# Substitutions in an antibody Fv directed against 8-oxo-dGTP diphosphatase

The target is an 8-oxo-dGTP diphosphatase from Bacillaceae. Its site for the antibody spans strands, helices and loops, where acidic side chains lie among hydrophobic and basic ones.

Target sequence: MKKVAAAIIKDRDQLLIAKRHANDPLAGKWEFPGGKLEPGETPEECLVREIREELRIEIEIGSFYDDTVYGSKDQAIHLLFYWAEVMNGEVKPVVHDDVKWITIKELTRFDFAPADIPIVKRLEREYI

Starting Fv: VH: QITLKESGPTLVKPTQTLTLTCTFSGFSSPSEMGVVSWIRQPPGKALEWLASINYYDYTANNPSLKSRLTVTKDTSKNQVVLTMTNMDPVDTATYYCARVGFAPGGFHLMAVWGQGTLVTVSS VL: DIQMTQSPSSLSTSVGDRVTITCRASQGIAKDFAWYQQKPGKAPKLLIYAASSLQSGVASRFSGSGSGTDFTFTISSLQPEDVATYFCQQHTRGRYTFGQGTKLEIK

In silico complex, binder last:
């Protein structure tokens, strides 16, 4: 089963969300940014690499938040979500169509990729 | 049990470069160092954050000190090194290193500090 | 740069009294905020993180509250061992600013 890491990047009371590119199967959906683990890579190493590539920022990885399995059988992925914070740089979306800093109360305004929805719902329950 | 200890000269002359070493221990793996920060405190004054470095060599510096600061690490020796150029008597302070931990929700905890080392800048 | 203004600068009161110290941030920092205790010749000791969360091993007489720009630290019943200087700190974006401190003494 493939592992994917995603970062819940926080700035004060806001979280960074990113809009999937128009050429993506999930075009127009919003997500917490991240990517697939490479062989021998920890989730934290994966996130530092992926976020630098995708958003041109340096992040500090905080605590593990939650995980979920999405999809069925040979297409299933294991998503690992970590808290994170910008350490250096200004967000520049390289592969995403848009980025936004939003509060947890605003999460319901956005159409999230299906794999992220369980985490979105947990954030809403825990941080109202 | 995680511990930190500062080492280096206790006396430097004006214009000299200060080099301080923070030696850490008690981690199960090198990546557990998290973020190590340098903080100073002039006698009788407030704490001032200087610089931080994480396991992946990402750094942040206090902008008020501009380019006087360099922070590096050598995880094989469990060390973080602060270099501060062009020392002046106003830089006389106790210098601490501290480990930053993280709580859920992205909150920072400086729960582990070294004992500090007094650095005097004088002719 | 985020400035932390702490009040009062010093405080003298009796064992058993309630102590209140305030801290104001120059801009909104949500709950990216902590309180530290420092005794002479010692490194700071973390008491409270996330504005109101008590650090492990810290006495329950210590508490904190606030969010945004205004924060309050309380000792419900002052003990002799609480004589120290208390500092607030913000940590937004991994950059740290400390208050000037409040020196707490017993009459």
């Amino acid at each position: 089963m493939k592992k994917v890491a995603a970062a819940i990047i926080k700035d004060r009371d806001q979280l960074l969300i990113a809009k999937r590119h128009a050429n993506d199967p999930l075009a127009g959906k919003w997500e917490f940014p991240g990517g697939k683990l490479e062989p021998g890579e920890t989730p934290e190493e994966c996130l530092v690499r992926e976020i630098r590539e995708e958003l041109r920022i340096e992040i500090e990885i905080g605590s593990f938040y939650d995980d979920t399995v999405y999809g069925s059988k040979d297409q299933a992925i294991h998503l690992l979500f970590y808290w994170a914070e910008v350490m250096n740089g200004e967000v520049k979306p390289v592969v995403h169509d848009d980025v936004k800093w939003i509060t947890i109360k605003e999460l319901t305004r956005f159409d999230f990729a299906p794999a992220d929805i369980p985490i979105v719902k947990r954030l809403e329950r825990e941080y109202i | 049990q995680i511990t930190l200890k500062e080492s280096g000269p206790t006396l430097v002359k004006p214009t000299q470069t200060l080099t301080l070493t923070c030696t850490f221990s008690g981690f199960s793996s090198p990546s557990e160092m998290g973020v190590v920060s340098w903080i100073r405190q002039p006698p009788g004054k407030a704490l001032e954050w200087l610089a931080s470095i994480n396991y992946y060599d990402y750094t942040a510096n206090n902008p008020s000190l501009k380019s006087r600061l360099t922070v590096t690490k050598d995880t094989s020796k469990n060390q973080v090194v602060l270099t501060m150029t062009n020392m002046d008597p106003v830089d006389t302070a106790t210098y601490y290193c501290a480990r930053v931990g993280f709580a859920p929700g992205g909150f920072h905890l400086m729960a582990v500090w070294g004992q500090g080392t007094l650095v005097t800048v004088s002719s | 740069d985020i400035q932390m203004t702490q009040s009062p600068s010093s405080l003298s009161t009796s064992v058993g009294d309630r102590v209140t110290i305030t801290c104001r941030a120059s801009q909104g920092i949500a709950k990216d905020f902590a309180w530290y205790q420092q005794k002479p010749g010692k490194a700071p000791k973390l008491l409270i993180y996330a504005a109101s969360s008590l650090q492990s091993g810290v006495a329950s007489r210590f508490s904190g509250s606030g969010s945004g720009t205004d924060f309050t630290f309380t000792i419900s019943s002052l003990q002799p061992e609480d004589v120290a200087t208390y500092f607030c700190q913000q940590h937004t974006r991994g950059r740290y600013t400390f208050g000037q401190g409040t020196k707490l003494e017993i009459k």

All structures and binding effects described here come from computation rather than experiment. Binder residues are marked HC (heavy chain) or LC (light chain), unmarked residues belong to the target, and numbering is sequential along each chain.

## 1. HC G105W and LC Q27Y

Adding HC G105W and LC Q27Y should make binding much weaker. Originally, HC G105 in CDR-H3 grazes K10, W83 and Y127, while LC Q27 in CDR-L1 grazes R12. The variant has no reliable pose, so crowding by the new rings is only a possible explanation.

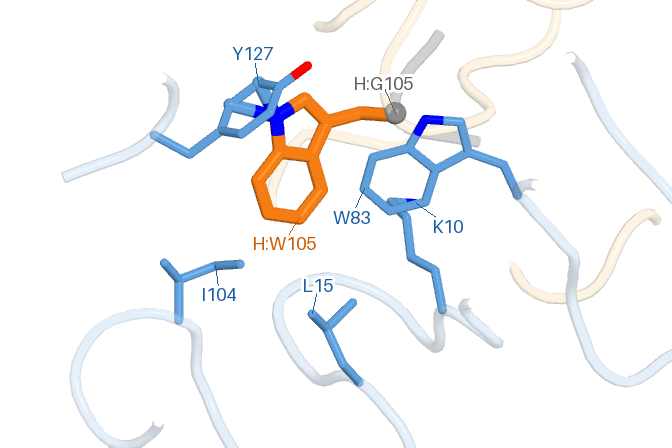
HC G105W near K10, W83 and Y127, with the old residue gray, the new one orange and target residues blue. The close-ups each come from a single predicted structure, whose polar contacts are dashed; the text follows the consensus of the predictions, so the two can differ.

## 2. HC F102K, HC A103Q and LC R93G

Following HC F102K, HC A103Q and LC R93G, the Fv is predicted to bind far less tightly. In the starting design, HC F102 rests on E60 and G62, HC A103 brushes S63, and LC R93 in CDR-L3 forms a salt bridge with D11. Removing both the ring and the arginine may explain why no convincing complex emerges.

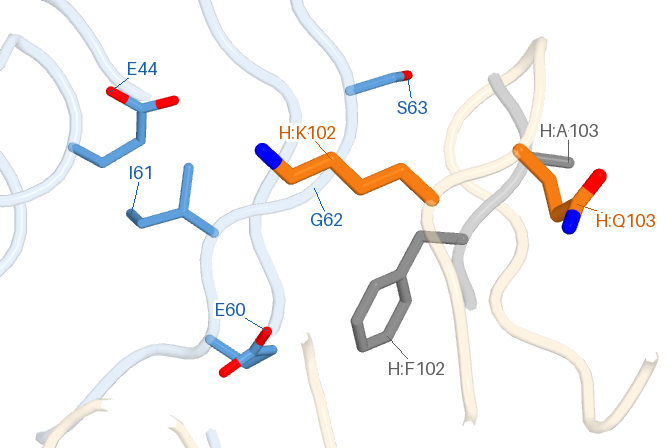
HC F102K and HC A103Q near E60, G62 and S63.

## 3. LC I29N and LC H91I

For LC I29N with LC H91I, predicted binding worsens sharply. The original residues only skim R12 and E85, respectively, and the variant cannot be placed reliably. Such slight contacts do not explain the loss.

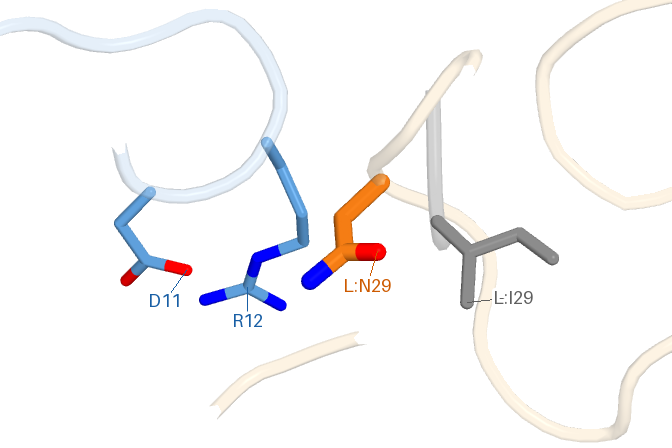
LC I29N near D11 and R12, superimposed on the earlier pose.

## 4. HC T59L, HC H108Y and LC R93N

Introducing HC T59L, HC H108Y and LC R93N should weaken binding greatly. HC T59 starts without a stable contact, but HC H108 hydrogen-bonds to E85 and LC R93 pairs with D11. Neutral asparagine cannot keep that salt bridge, a plausible contributor, although the new pose is uncertain.

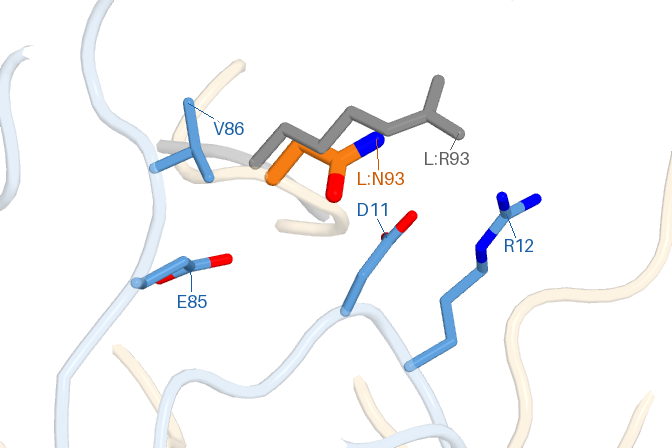
LC R93N near D11, E85 and V86, superimposed on the earlier pose.

## 5. HC Y58I, HC F102N and HC F107I

With HC Y58I, HC F102N and HC F107I, the Fv is expected to bind far more tightly. In CDR-H2, HC I58 retains the tyrosine's packing against E58 and M87, suggesting that an aliphatic group suffices. HC N102 keeps the contact with G62 but gives up E60, and HC I107, like the phenylalanine, only grazes K10.

The gains appear elsewhere: HC H108 packs against E85, LC D32 meets R12, and LC R95 hydrogen-bonds to the M87 backbone. The loops may settle better, though no single substitution can be credited. This variant replaces the start as the best design so far.

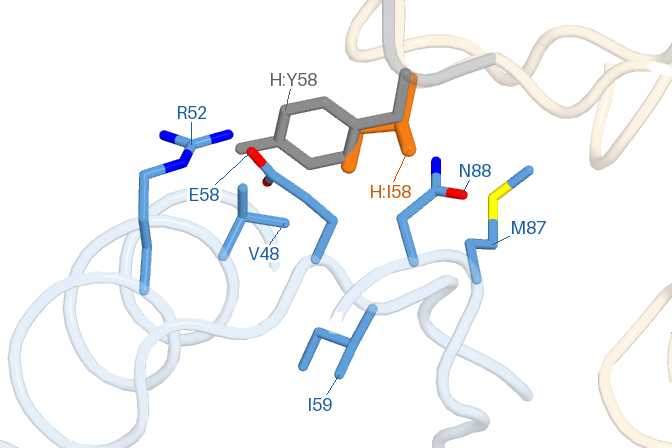
HC Y58I near V48, E58 and M87.

## 6. HC N54D, HC A60S and LC R93K

The computed consequence of HC N54D, HC A60S and LC R93K is much poorer binding. Beforehand, HC N54 hydrogen-bonds to E60, HC A60 brushes M87, and LC R93 engages D11, E85, V86 and G89. No dependable pose results. Aspartate may repel E60, and lysine, despite its charge, may not reproduce arginine's spread of hydrogen bonds.

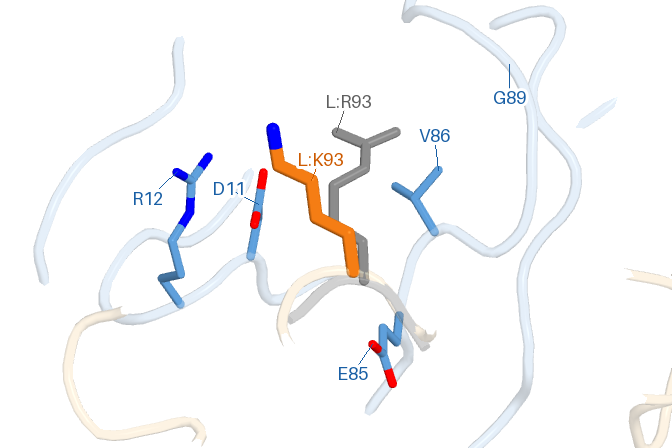
LC R93K near D11, V86 and G89, superimposed on the earlier pose.

## 7. HC T59Y, HC P104Y and HC G106W

Adding HC T59Y, HC P104Y and HC G106W should make binding far weaker. The HC T59 backbone bonds to N88, while HC P104 skims Y127 and HC G106 skims K10 and W83. Replacing proline and glycine with large rings could distort CDR-H3, but the variant's placement is unresolved.

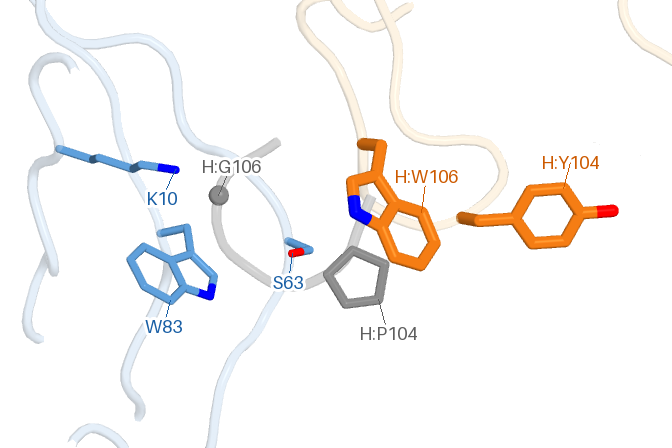
HC P104Y and HC G106W near K10, S63 and W83, superimposed on the earlier pose.

## 8. HC N102F and LC A30G

Following HC N102F and LC A30G, the Fv is predicted to bind much less tightly. HC N102 lies against G62 and LC A30 against R12 and D13; their replacements yield no trustworthy pose. Because the starting design accommodates HC F102, suspicion falls on the lost alanine methyl group, although that change is not isolated.

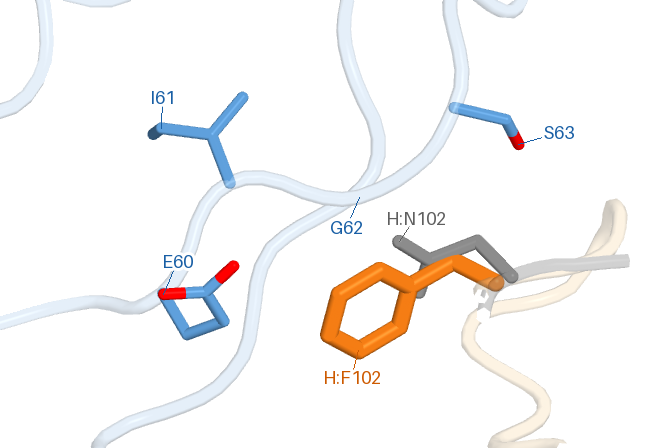
HC N102F near E60, I61 and G62.

## 9. HC V35L, HC Y56F and HC N102W

For HC V35L, HC Y56F and HC N102W, modelled binding improves. HC W102 covers E60 as well as G62, plausibly because the indole offers a broader surface than asparagine. HC F56 keeps the helical contacts with E44, E45 and V48, so these appear not to need a hydroxyl. In CDR-H1, HC L35 only grazes E60 and M87, whereas valine packed against E60. HC N54 gains packing with E60, and LC D32 loses it with R12. All three substitutions are carried forward.

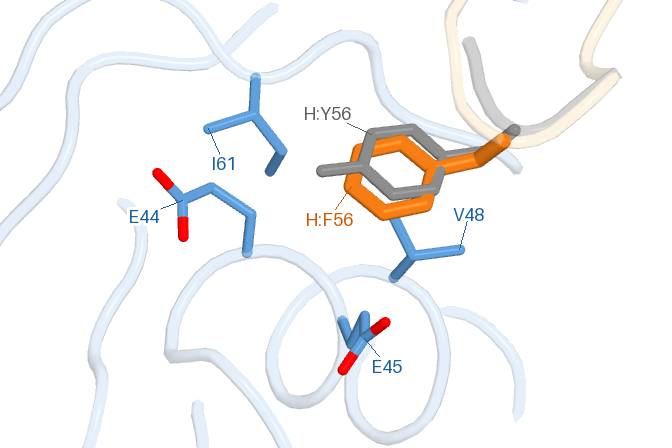
HC Y56F near E44, E45 and V48.

## 10. HC T59V, HC G105E and LC G28L

Introducing HC T59V, HC G105E and LC G28L should weaken binding substantially. HC V59 preserves the backbone bond to N88, HC E105 packs against W83 and Y127 more fully than glycine, and LC L28 remains peripheral. Despite some gains, three light-chain links disappear: LC D32 to K10, LC R93 to E85 and LC R95 to M87. Added packing may therefore come at the expense of polar bonds elsewhere.

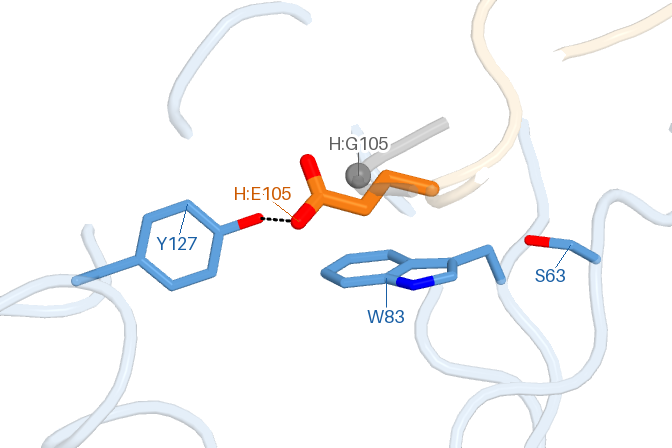
HC G105E near S63, W83 and Y127.

## 11. HC I107F and HC H108K

With HC I107F and HC H108K, the Fv is expected to bind more tightly. Where histidine offered a hydrogen bond, HC K108 lies along E85 and forms a salt bridge, as suits a long, positively charged side chain. The restored HC F107 brushes K10, whereas isoleucine had no lasting contact.

HC W102 also reaches W83 and A84, and HC L35 packs against E60, although LC D32 loses its bridge to K10. Lysine seems the likelier contributor, but the two substitutions enter the best design so far together.

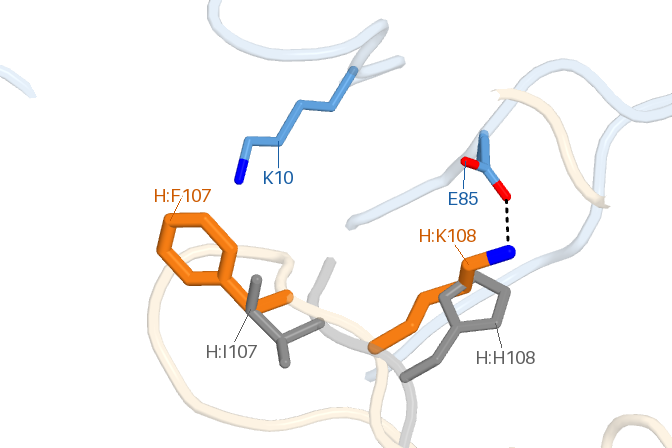
HC H108K and HC I107F near K10 and E85.

## 12. HC G34H, HC I58K and LC R95I

The predicted consequence of HC G34H, HC I58K and LC R95I is far worse binding. HC K58 keeps M87 but abandons the packing with V48 and E58, bringing a positive charge near R52. LC I95 loses the arginine's hydrogen bonds to M87 and N88. Both changes probably matter more than HC H34, which, like glycine, hardly meets E60.

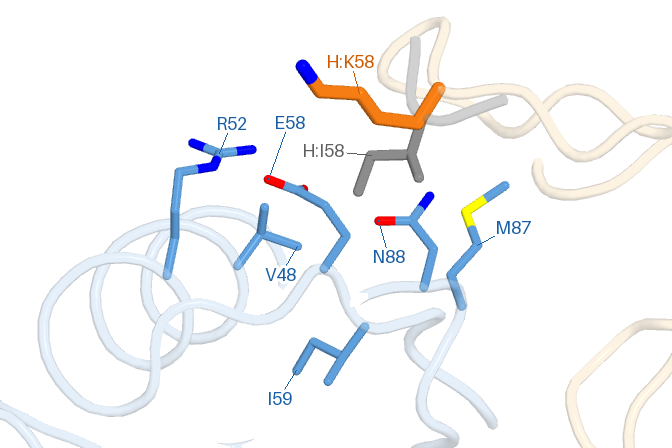
HC I58K near R52, E58 and M87.

## 13. HC K108H, LC A30K and LC R93N

Adding HC K108H, LC A30K and LC R93N should make binding much weaker. The variant removes the side chains that bridge to E85 and D11, and puts lysine where LC A30 meets the positively charged R12. Poorer charge matching is a reasonable inference, though no reliable pose confirms it.

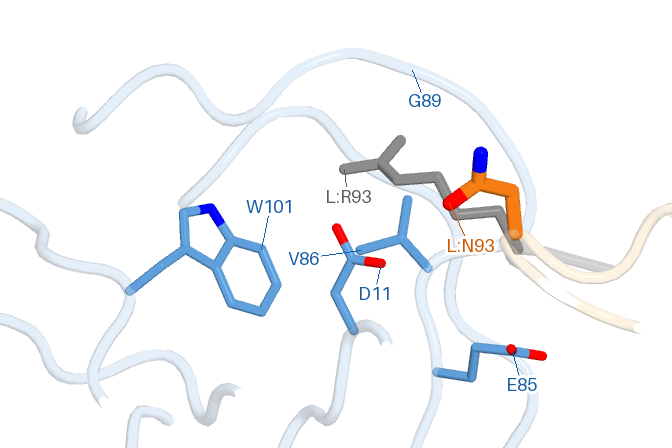
LC R93N near D11, E85 and V86, superimposed on the earlier pose.

## 14. HC L35G, HC I58R and HC T59I

Following HC L35G, HC I58R and HC T59I, the Fv is predicted to bind far less tightly. HC G35 loses leucine's packing with E60 and M87, HC I59 loses the bond to N88, and HC N54 releases E60. HC R58 trades hydrophobic packing for a salt bridge with E58 but, like lysine, approaches R52, which may offset the attraction.

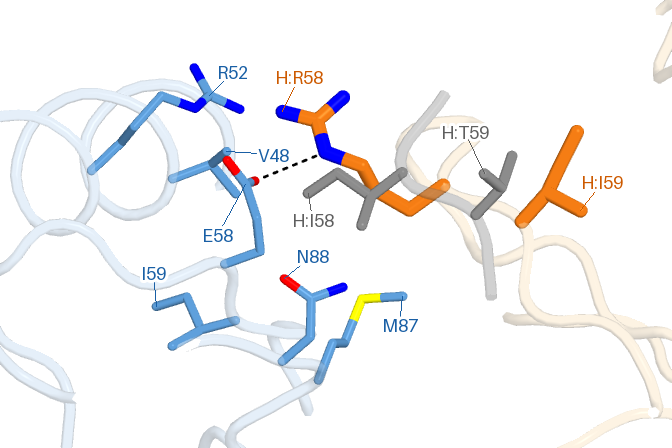
HC I58R and HC T59I near R52, E58 and N88.

## 15. HC F56N, HC G106K and LC R93K

For HC F56N, HC G106K and LC R93K, computed binding deteriorates greatly. The pose shifts, and none of the new residues holds a stable contact. HC G106 made only light contacts, so the likelier causes are the loss of the HC F56 ring from the helix and of the LC R93 network around D11.

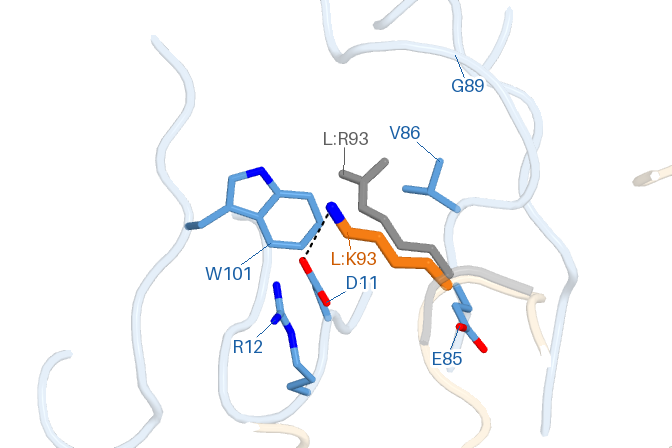
LC R93K near D11, E85 and V86.

## 16. HC P104A, HC G105R and LC G28K

Introducing HC P104A, HC G105R and LC G28K should make binding weaker. HC A104 loses proline's light touch on Y127. HC R105 packs against Y127 and keeps glycine's backbone bond to it, but not the one to K10. LC K28 still only grazes R12, and HC K108 loses its packing with E85, suggesting a less favorable fit of CDR-H3.

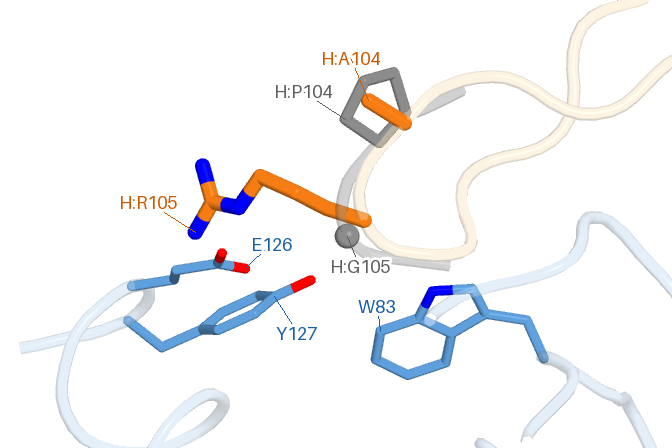
HC G105R and HC P104A near W83, E126 and Y127.

## The preferred design and its interface

Variant 11 is the best overall, with far better predicted binding than the start. It carries HC V35L, HC Y56F, HC Y58I, HC F102W and HC H108K.

Final Fv: VH: QITLKESGPTLVKPTQTLTLTCTFSGFSSPSEMGLVSWIRQPPGKALEWLASINYFDITANNPSLKSRLTVTKDTSKNQVVLTMTNMDPVDTATYYCARVGWAPGGFKLMAVWGQGTLVTVSS VL: DIQMTQSPSSLSTSVGDRVTITCRASQGIAKDFAWYQQKPGKAPKLLIYAASSLQSGVASRFSGSGSGTDFTFTISSLQPEDVATYFCQQHTRGRYTFGQGTKLEIK

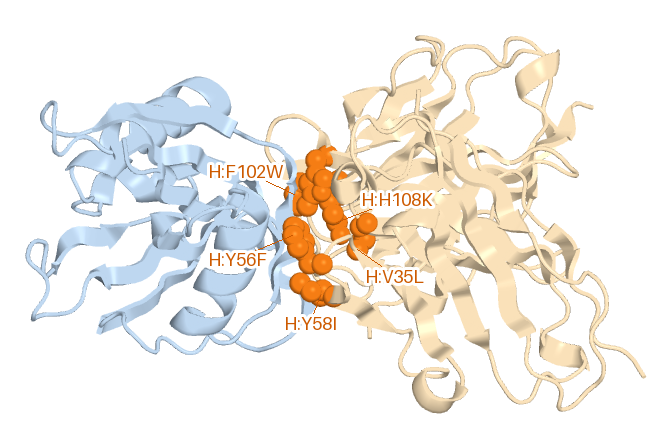
The final complex, with the target pale blue, the binder pale orange and side chains that differ from the start as orange spheres.

Although the site is acidic, the predictions favor hydrophobic packing across much of it: HC F56 on the helix, HC I58 against V48, E58 and M87, HC L35 against E60 and M87, and HC W102 across the strands. They favor positive charge where it has a specific partner, as in HC K108 with E85 and LC R93 with D11. Hydrogen bonds from HC N54, LC R95 and the HC T59 backbone support this arrangement, as does the small LC A30 beside R12.

Since substitutions come in groups, individual preferences remain inferences. With that caution, the predictions argue against replacing LC R93, even with lysine, against positive charge at HC position 58 near R52, and against bulky replacements for HC G105 and HC G106.